# Reading a Nanobody Interface, One Mutation at a Time

Our target is a DUF4806 domain-containing protein from Aphidinae, the aphid subfamily; the stretch shown may be one domain of it.

Target sequence: MDNRSNSAFPQPKLPASLVDLLPINSNKTLYAVESLLQVEGCIKNKEELVKDFLLLKIGNRHNSLNSAVTAIFDLCFERSYASIFSYHGKTKKSFKALGIFQVMQDTLSGRVNSPQDTDTITKVIINILKHAKK

The binder is a nanobody of 119 residues.

Starting binder sequence: QVQLVESGGGLVQAGGSLRLSCGASGTSVSDLILGWYRQASGKQRELVASIILDDIILYADSVKGRFTISRDNAKNTVYLQMNSLKPEDTAVYYCKALDTQGVDAEDYWGQGTQVTVSS

Predicted starting complex, target first:
């Protein structure tokens, strides 16, 4: 339990703290999110809770995979900050390697029915990163 | 270059208290993600407590309610207040900092301070 009073140690919900950091807009926020995704804590399904938050936020409003990927990206990252990434990480920080990207993929998994859909996700992310400016 | 120096370890009876200090140099502790880890003899290093952001603090289940991590920006120091100590808390305690100011995060570790809790 987290200690928020003189006589008690109430514990903040880890997933609520993590979603409050979104969208990621700085190196500090990025590594806070990545650390929270990796730390063993009292709440085991932290990735599932972020996934549930993202699913709730996009709802059924996105009829195309492209639109859904774009919406998920914008919930997780500010575009201006995203300029530090490239997808494969050859010359910039790798986007593909991020824990939050795995959560984004898990969130989108219900919309993937073929290898072409996986390719679409990758292409949309690459395009967003290519046009990010800071 | 970030450097971390721990102090405040020692021998203490079960039920006693210690406060560990970790002085940082080379950057401000306010720019770091900070934590305390410990390693008991023959065991792997484990997280004890971490300040992720000013208002996100994590504790290992084994120390919750007994240990408190805090930071003093003016003294550039992070602390671990350890109360109700148990023999199982015997370990070398390490201060860790993650510097997130660059494109890639950089890990820095102190040299450690021994805490021994007698029964």
């Amino acid at each position: 339990m987290d200690n928020r009073s003189n006589s008690a140690f109430p514990q903040p919900k880890l997933p609520a703290s993590l979603v409050d950091l979104l969208p990621i807009n700085s190196n500090k926020t990025l590594y806070a999110v990545e650390s929270l995704l990796q730390v063993e804590g009292c709440i085991k399904n932290k990735e599932e809770l972020v996934k549930d938050f993202l699913l709730l936020k996009i709802g059924n409003r996105h009829n195309s995979l492209n639109s859904a990927v774009t919406a998920i990206f914008d919930l997780c990252f500010e575009r201006s900050y995203a300029s530090i990434f490239s997808y494969h990480g050859k010359t910039k920080k790798s986007f593909k390697a991020l824990g939050i990207f795995q959560v984004m993929q898990d969130t989108l998994s219900g919309r993937v029915n073929s290898p072409q859909d996986t390719d679409t996700i990758t292409k949309v992310i690459i395009n967003i990163l290519k046009h990010a400016k800071k | 270059q970030v450097q971390l120096v721990e102090s405040g370890g020692g021998l203490v009876q079960a039920g006693g208290s210690l406060r560990l200090s970790c002085g940082a140099s080379g950057t401000s502790v306010s720019d770091l993600i900070l934590g305390w880890y410990r390693q008991a003899s023959g065991k792997q290093r484990e997280l004890v407590a971490s300040i992720i952001l000013d208002d996100i603090i994590l504790y290992a289940d084994s120390v919750k309610g007994r240990f408190t991590i805090s930071r003093d920006n003016a003294k550039n120091t992070v602390y671990l207040q350890m109360n109700s100590l148990k023999p199982e808390d015997t370990a070398v305690y390490y201060c860790k900092a993650l510097d997130t100011q660059g494109v890639d995060a950089e890990d820095y570790w102190g040299q450690g301070t021994q805490v021994t809790v007698s029964s």

Residues are numbered sequentially along each chain, not by an antibody scheme. Every structure and every verdict here comes from computation on modelled interfaces; nothing has been measured at the bench.

Look first at the site. Target helices supply Ser17, Leu18, Asp20, Leu21, Asn27, Lys28, Tyr31, Ala32, Ser35, Leu36 and Ile84, and loops add Val39, Gly41, Cys42, Ile43 and Lys93. So we have a greasy patch with polar and positively charged neighbors. In the starting model, the binder's CDR2 covers much of the greasy part, while CDR3 works around Tyr31. Each variant below is made from the best design so far and compared with it.

## p.Leu53Tyr

Problem: Leu53 sits in CDR2 and rests against the target's Leu21, Lys28 and Ala32. Is the p.Leu53Tyr variant predicted to be a poorer binder of the target than the best design so far?

Solution: Yes, a poorer binder, by prediction; the start stays the best. The model finds no trustworthy placement for Tyr53, so its new contacts are unknown. Perhaps the bulkier aromatic ring fits poorly where leucine sat.

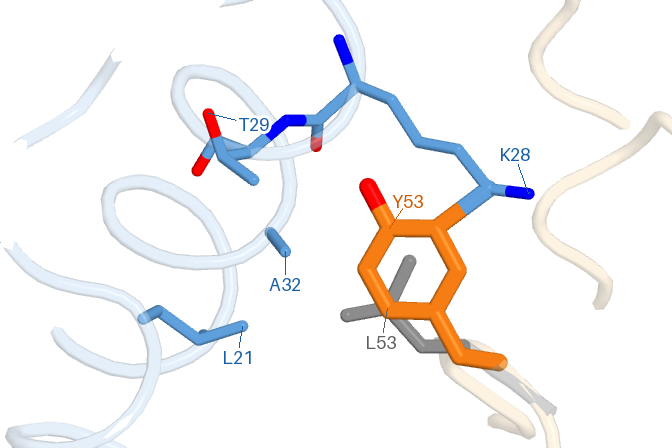
p.Leu53Tyr near target residues Leu21, Lys28, Thr29 and Ala32, with the old side chain gray, the new one orange and the target blue. Only one of the repeated predictions is pictured each time, with dashes for its possible hydrogen bonds; the description keeps to bonds found in a majority of the models.

## p.Thr100Ser

Problem: Thr100, in CDR3, leans on the target's Tyr31. Hypothetically, would p.Thr100Ser make this binder worse at binding the target or better, as predicted?

Solution: Worse, the prediction says, and threonine stays. The pose of Ser100 is uncertain. Serine lacks threonine's methyl group, so a little nonpolar contact may be lost.

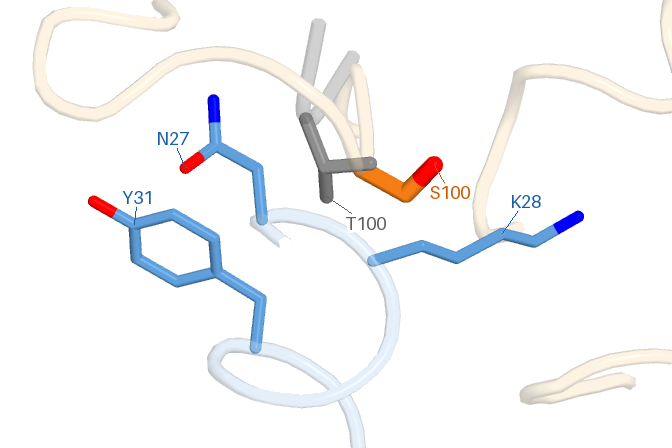
p.Thr100Ser laid onto the earlier design's pose, near target residues Asn27, Lys28 and Tyr31.

## p.Ile52Leu with p.Leu98Asp

Problem: Ile52, in CDR2, nestles against the target's Ala32 and Leu36. Leu98, in CDR3, only grazes Tyr31 and Ser35. Should this pair go into the affinity-maturation round?

Solution: No; it is predicted to undermine binding, and neither mutation is kept. The model can't place either new residue reliably. A charged aspartate in place of greasy Leu98 is a plausible culprit, but the pair can't be separated.

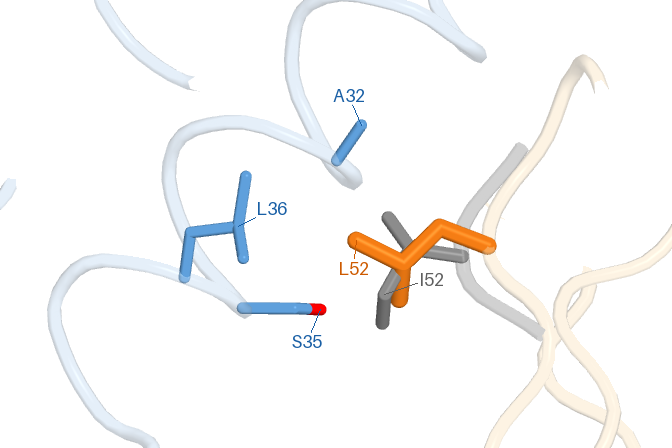
p.Ile52Leu laid onto the earlier design's pose, near target residues Ala32, Ser35 and Leu36.

## p.Leu98Thr with p.Thr100Val and p.Ala105Lys

Problem: All three positions are in CDR3, and all meet the target's Tyr31: Thr100 and Ala105 directly, Leu98 lightly, with a brush against Ser35. Is the triple mutation a predicted upgrade over the best design so far for binding?

Solution: No, it's a sideways move in predicted binding, so the starting design remains the best. The new contacts are unresolved. Valine is close to threonine in size, which may help position 100 tolerate it; the contacts don't explain the rest.

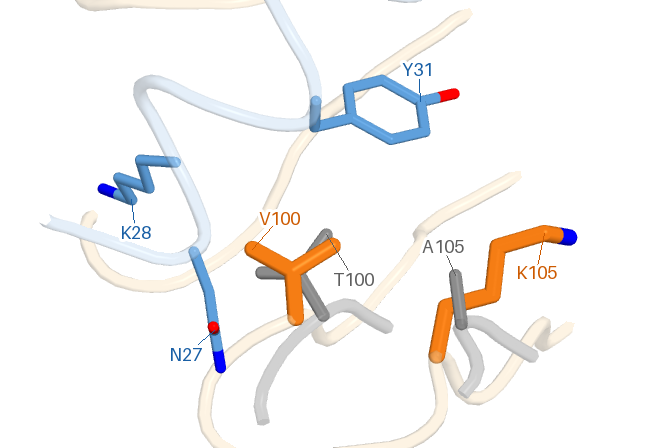
p.Thr100Val and p.Ala105Lys near target residues Asn27, Lys28 and Tyr31.

## p.Ile56Val with p.Leu98Phe

Problem: Ile56, in CDR2, presses on the target's Leu21 and Leu36. Leu98 lightly meets Tyr31 and Ser35. p.Ile56Val with p.Leu98Phe: keep or toss, on predicted binding?

Solution: Toss; predicted binding worsens, and both original residues stay. No dependable pose shows what replaces the old contacts. Valine is smaller than isoleucine and may fill the greasy spot less well, though phenylalanine's extra bulk could equally be to blame.

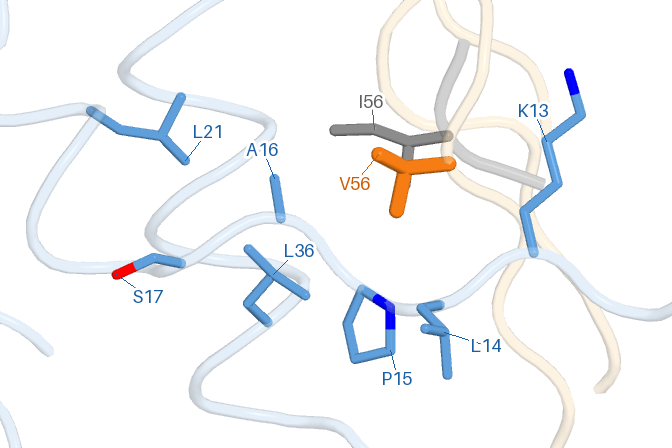
p.Ile56Val near target residues Lys13, Leu14, Pro15, Ala16, Ser17, Leu21 and Leu36.

## p.Ile52Arg with p.Gly102Lys

Problem: Ile52 sits on the target's Ala32 and Leu36. Gly102, in CDR3, makes a hydrogen bond to Asn27 through its backbone. Classify the predicted effect of this pair on interface affinity: enhancing, neutral, or detrimental?

Solution: Detrimental, by prediction; the pair is dropped. Neither new side chain has a reliable position. Arginine puts a positive charge where a greasy side chain met greasy neighbors, a likely cost, but lysine's share is unknown.

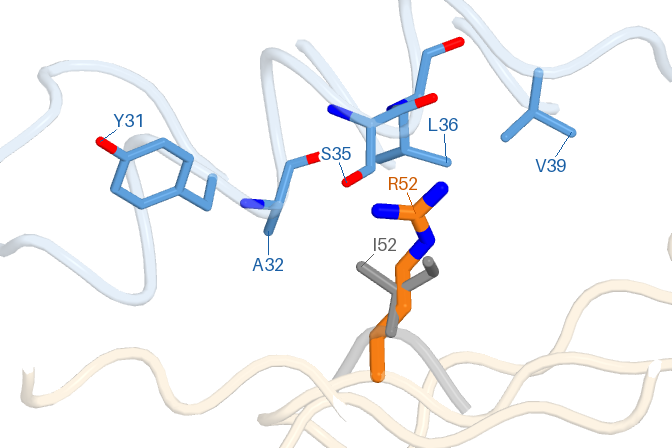
p.Ile52Arg laid onto the earlier design's pose, near target residues Tyr31, Ala32, Ser35, Leu36 and Val39.

## p.Ile52Val with p.Leu98Phe and p.Thr100Arg

Problem: Ile52 covers the target's Ala32 and Leu36, Leu98 skims Tyr31 and Ser35, and Thr100 lies against Tyr31. Is this triple variant predicted to be a poorer binder than the best design so far?

Solution: Yes, a poorer binder in the prediction, and nothing carries forward. The new contacts can't be read with confidence. A long, charged arginine is a poor stand-in for compact threonine, which may contribute; the other two changes remain suspects.

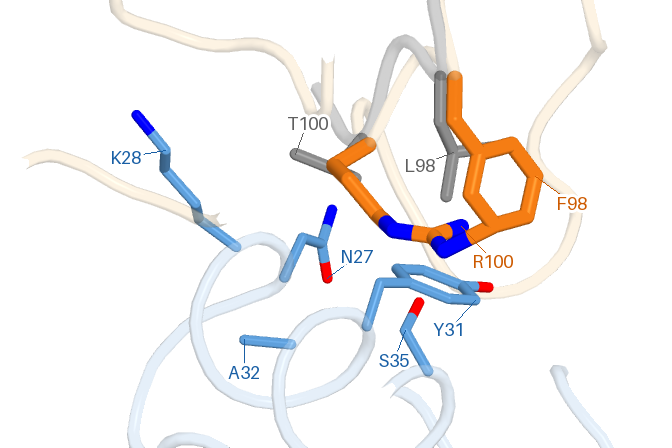
p.Thr100Arg and p.Leu98Phe laid onto the earlier design's pose, near target residues Asn27, Lys28, Tyr31, Ala32 and Ser35.

## p.Gln101Ser with p.Ala105Gly and p.Glu106Pro

Problem: Stay in CDR3. Gln101 has a faint contact with the target's Asn27, Ala105 rests on Tyr31, and Glu106 has no steady target contact. Hypothetically, would these three mutations make predicted binding worse or better?

Solution: Worse, according to the model, so all three are set aside. No clear pose emerges. Proline is rigid and may disturb the loop's shape, but this variant alone can't single it out.

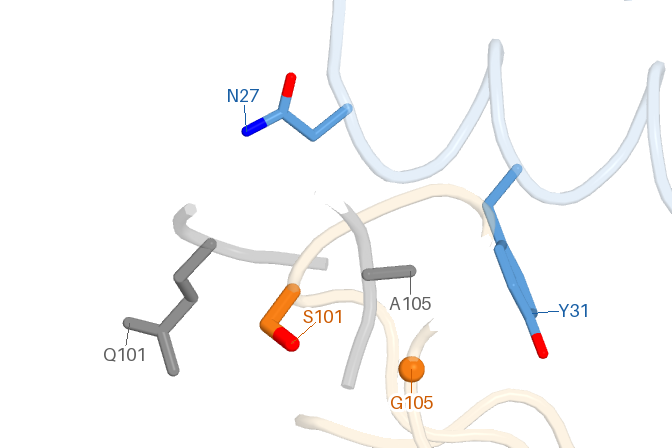
p.Ala105Gly and p.Gln101Ser near target residues Asn27 and Tyr31.

## p.Leu53Phe with p.Ile56Phe

Problem: In CDR2, Leu53 touches the target's Leu21, Lys28 and Ala32, while Ile56 touches Leu21 and Leu36. Should two phenylalanines go into the affinity-maturation round?

Solution: No; they are predicted to undermine binding, and Leu53 and Ile56 stay. The new rings have no well-defined placement. Both remain greasy, so size is the likelier problem: two bulky rings may crowd the patch.

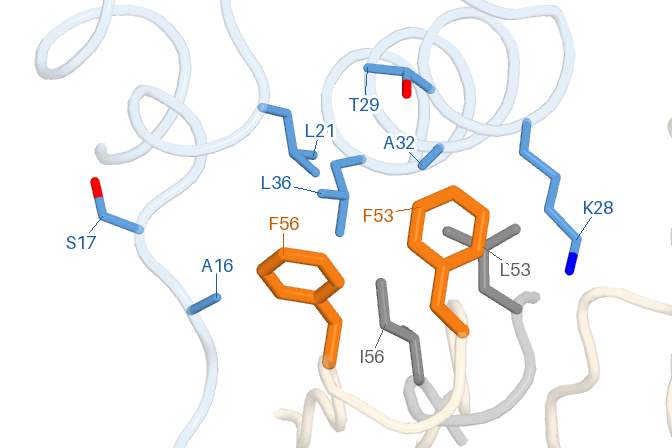
p.Ile56Phe and p.Leu53Phe near target residues Ala16, Ser17, Leu21, Lys28, Thr29, Ala32 and Leu36.

## p.Gly102Thr

Problem: Gly102 has no side chain to offer, but its backbone hydrogen-bonds to the target's Asn27. Is p.Gly102Thr a predicted upgrade over the best design so far for binding?

Solution: Yes, it's an upgrade by prediction, and Thr102 carries forward. Its backbone now hydrogen-bonds to the target's Tyr31, and the binder's Leu98 settles more firmly against that same tyrosine. Threonine is less flexible than glycine, so it may steady the loop.

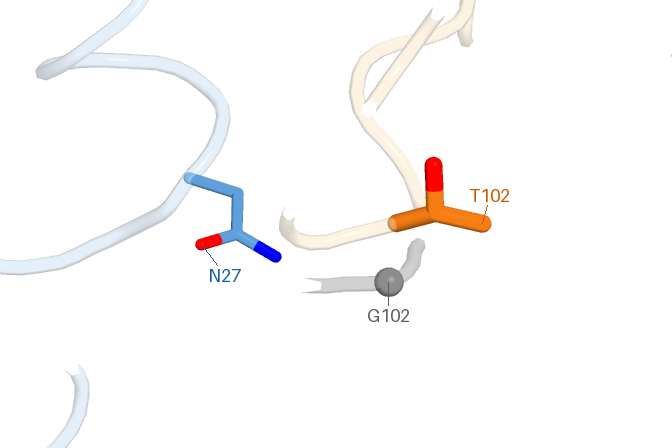
p.Gly102Thr near target residue Asn27.

## p.Gln101Ser with p.Asp104Glu and p.Ala105Gly

Problem: With Thr102 in place, Gln101 still makes slight contact with the target's Asn27, and Asp104 only lightly meets Tyr31 and Lys93. Ala105 rests on Tyr31 and hydrogen-bonds to it through its backbone. This triple mutation: keep or toss, on predicted binding?

Solution: Keep; predicted binding improves, and all three join Thr102 in the best design so far. Glu104 now makes a backbone hydrogen bond to Tyr31, while Gly105 keeps only a slight touch there and Ser101 still brushes Asn27. Glutamate preserves aspartate's negative charge, which may be why the swap is tolerated, but the contacts don't show which mutation helps.

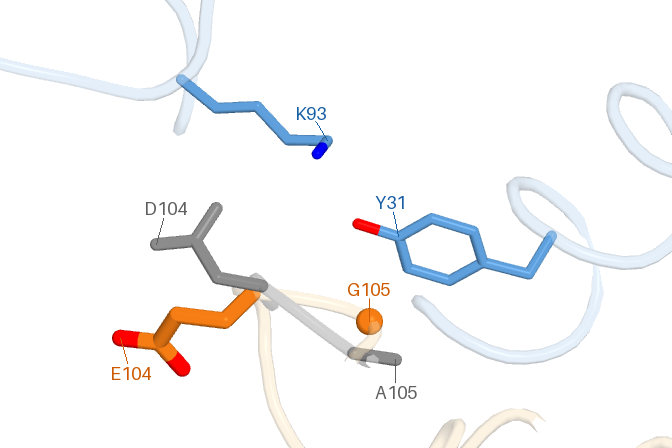
p.Asp104Glu and p.Ala105Gly near target residues Tyr31 and Lys93.

## p.Ile33Glu with p.Ile52Val and p.Thr102Ile

Problem: Ile33, in CDR1, lies on the target's Tyr31. Ile52 covers Ala32 and Leu36, and Thr102's backbone now hydrogen-bonds to Asn27. Classify the predicted effect on affinity: enhancing, neutral, or detrimental?

Solution: Detrimental, and strongly so in the prediction; none is kept. Glu33 gains a hydrogen bond to the target's Ser35, and the binder's Glu104 gains a salt bridge with Lys93. Yet Glu104's backbone bond to Tyr31 and the binder's Asp31 salt bridge with Lys28 disappear. Charge at a formerly greasy contact may cost more than the new bonds repay.

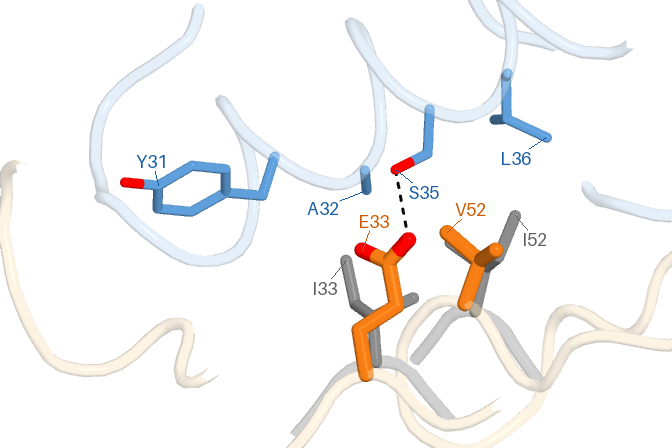
p.Ile52Val and p.Ile33Glu near target residues Tyr31, Ala32, Ser35 and Leu36.

## p.Leu53Val with p.Asp55Tyr

Problem: In CDR2, Leu53 now contacts the target's Lys28 and Ala32, while Asp55 has no steady partner. Is this double variant predicted to be a poorer binder than the best design so far?

Solution: No, it is a better binder by prediction, and both mutations carry forward. Val53 rests on the target's Leu21, and Tyr55 lightly meets Asp20 and Leu21, although the binder's Asp31 loses its salt bridge with Lys28. Replacing a negative residue near the target's Asp20 with an uncharged one may help, but the pair shares the credit.

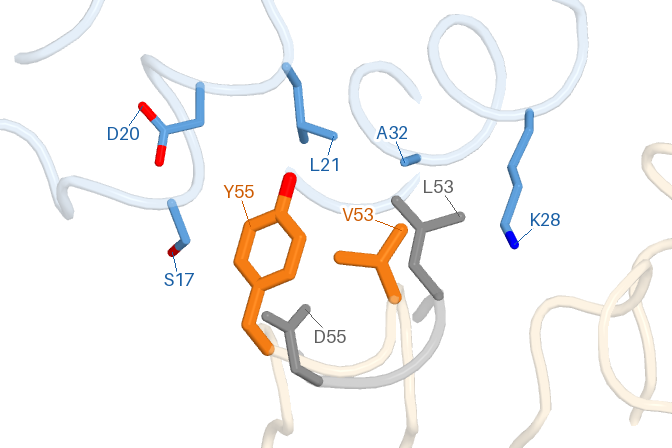
p.Leu53Val and p.Asp55Tyr near target residues Ser17, Asp20, Leu21, Lys28 and Ala32.

## p.Glu106Pro

Problem: Glu106 has no steady contact with the target. Hypothetically, would p.Glu106Pro alone make predicted binding worse or better?

Solution: Worse, and by a large margin in the prediction; Glu106 stays. The new pose is unclear. With no target contact to lose, the likelier cause is indirect: rigid proline may distort CDR3.

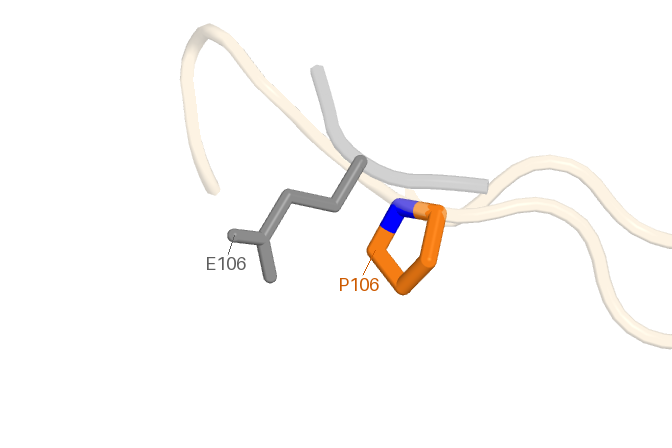
p.Glu106Pro, with no target residue close enough to be drawn.

## p.Val53His with p.Tyr59Asn and p.Leu98Asn

Problem: Val53 rests on the target's Leu21, Tyr59 in CDR2 has a marginal contact with Cys42, and Leu98 lies against Tyr31. Should these three mutations go into the affinity-maturation round?

Solution: No; they are predicted to undermine binding badly, and all are rejected. None of the replacements is placed convincingly. Polar side chains supplant greasy ones at positions 53 and 98, a plausible shared cause.

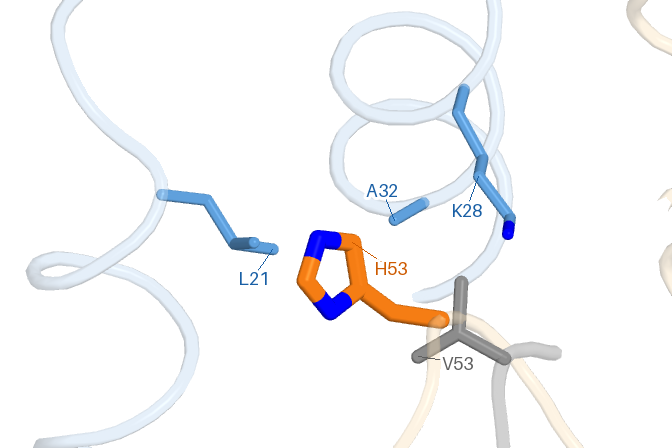
p.Val53His near target residues Leu21, Lys28 and Ala32.

## p.Ile33Thr with p.Val53Asp and p.Thr100Gln

Problem: Ile33 touches the target's Tyr31 and Ala32, Val53 touches Leu21, and Thr100 now leans on Lys28. Is this triple mutation a predicted upgrade for binding?

Solution: No, it's a downgrade, a large one by prediction, and the best design so far is unchanged. The new contacts are unresolved. Threonine and aspartate both make greasy positions more polar, which probably hurts, though glutamine may add to the damage.

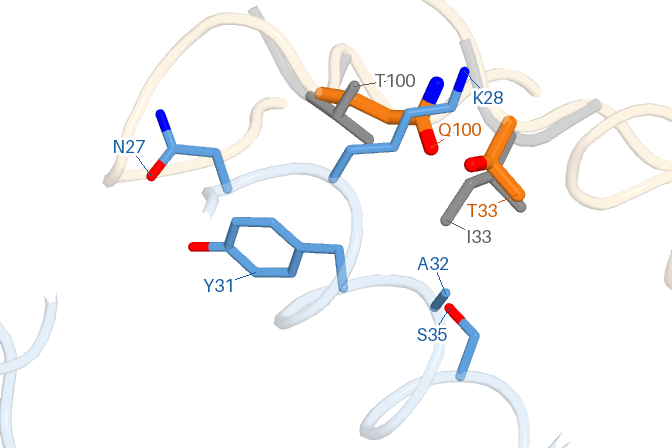
p.Ile33Thr and p.Thr100Gln laid onto the earlier design's pose, near target residues Asn27, Lys28, Tyr31, Ala32 and Ser35.

## p.Ile52Val with p.Ile56Ser and p.Leu98Phe

Problem: Ile52 covers the target's Ala32 and Leu36, Ile56 reaches Ser17, Leu21 and Leu36, and Leu98 meets Tyr31. Keep or toss, on predicted binding?

Solution: Toss; predicted binding worsens greatly. The binder shifts: Val52 keeps Ala32 but loses Leu36, Ser56 has no steady contact, and Phe98 stays on Tyr31. Thr100 gains contact and a backbone hydrogen bond with the target's Asn27. Small, polar serine probably can't replace isoleucine's greasy contact, though the three mutations act together.

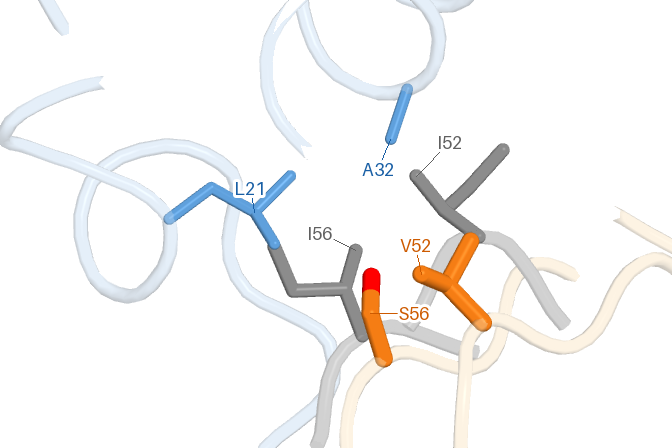
p.Ile56Ser and p.Ile52Val, with the old binder laid onto the new pose, near target residues Leu21 and Ala32.

## p.Leu98Tyr with p.Thr100Asp and p.Thr102Ser

Problem: Leu98 rests on the target's Tyr31, Thr100 on Lys28, and Thr102's backbone hydrogen-bonds to Asn27. Classify the predicted effect on affinity: enhancing, neutral, or detrimental?

Solution: Detrimental, by a wide predicted margin, so the three are discarded. Tyr98 still meets Tyr31, and Asp100 gains a salt bridge with Lys28 plus contact and a backbone hydrogen bond with Asn27. Ser102 keeps only a slight touch on Asn27. The binder sits differently overall, and the listed contacts don't explain so large a loss.

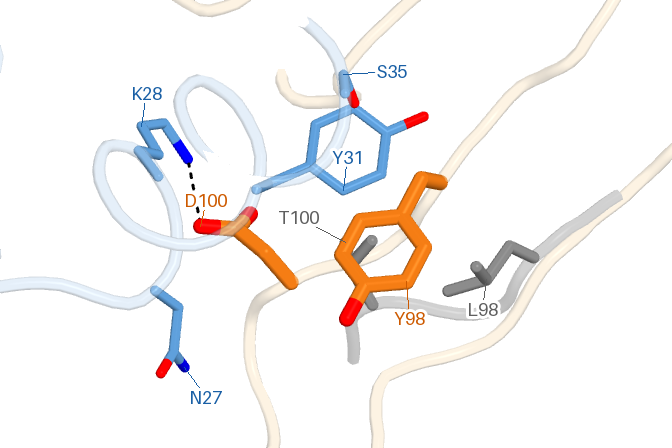
p.Thr100Asp and p.Leu98Tyr near target residues Asn27, Lys28, Tyr31 and Ser35.

## The best design overall

The overall best carries p.Leu53Val, p.Asp55Tyr, p.Gln101Ser, p.Gly102Thr, p.Asp104Glu and p.Ala105Gly. It is predicted to bind far better than the start, with moderate confidence in its modelled interface.

Final binder sequence: QVQLVESGGGLVQAGGSLRLSCGASGTSVSDLILGWYRQASGKQRELVASIIVDYIILYADSVKGRFTISRDNAKNTVYLQMNSLKPEDTAVYYCKALDTSTVEGEDYWGQGTQVTVSS

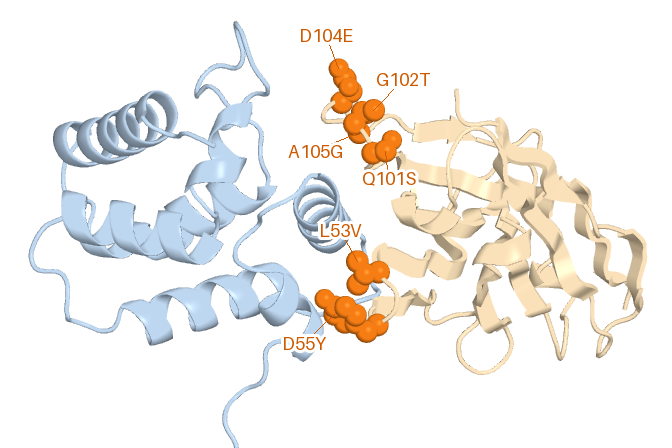
The whole final complex, target pale blue and binder pale orange, with the side chains that differ from the start as orange spheres.

## What does this target want from a binder?

The predictions favor a compact, greasy surface from CDR1 and CDR2. Ile33, Ile52 and Ile56 cover the target's Tyr31, Ala32, Leu21 and Leu36, and every variant that changes one of them is predicted to be worse, though always alongside other mutations. Leu58, never altered, extends the patch to Val39, Cys42 and Ile43. Position 53 favors a modest greasy residue: tyrosine alone does worse, and phenylalanine, histidine and aspartate all appear in losing groups. Valine succeeds there, but together with Tyr55.

In CDR3, the predictions favor Leu98 against Tyr31; threonine there is tolerated in one group, while larger aromatic, charged or amide side chains appear only in losing ones. Position 100 favors threonine over serine, with valine tolerated in company. Thr102 is the clearest single gain. Backbone hydrogen bonds from positions 102, 103 and 104 to Asn27 and Tyr31 complete the modelled grip. Ser101, Glu104 and Gly105 help as a set, so their separate merits stay open.

What should we avoid? Charge in the greasy patch, crowding at position 53, and above all proline at 106, which is harmful by itself in the predictions. And a new salt bridge or hydrogen bond is no guarantee of better predicted binding.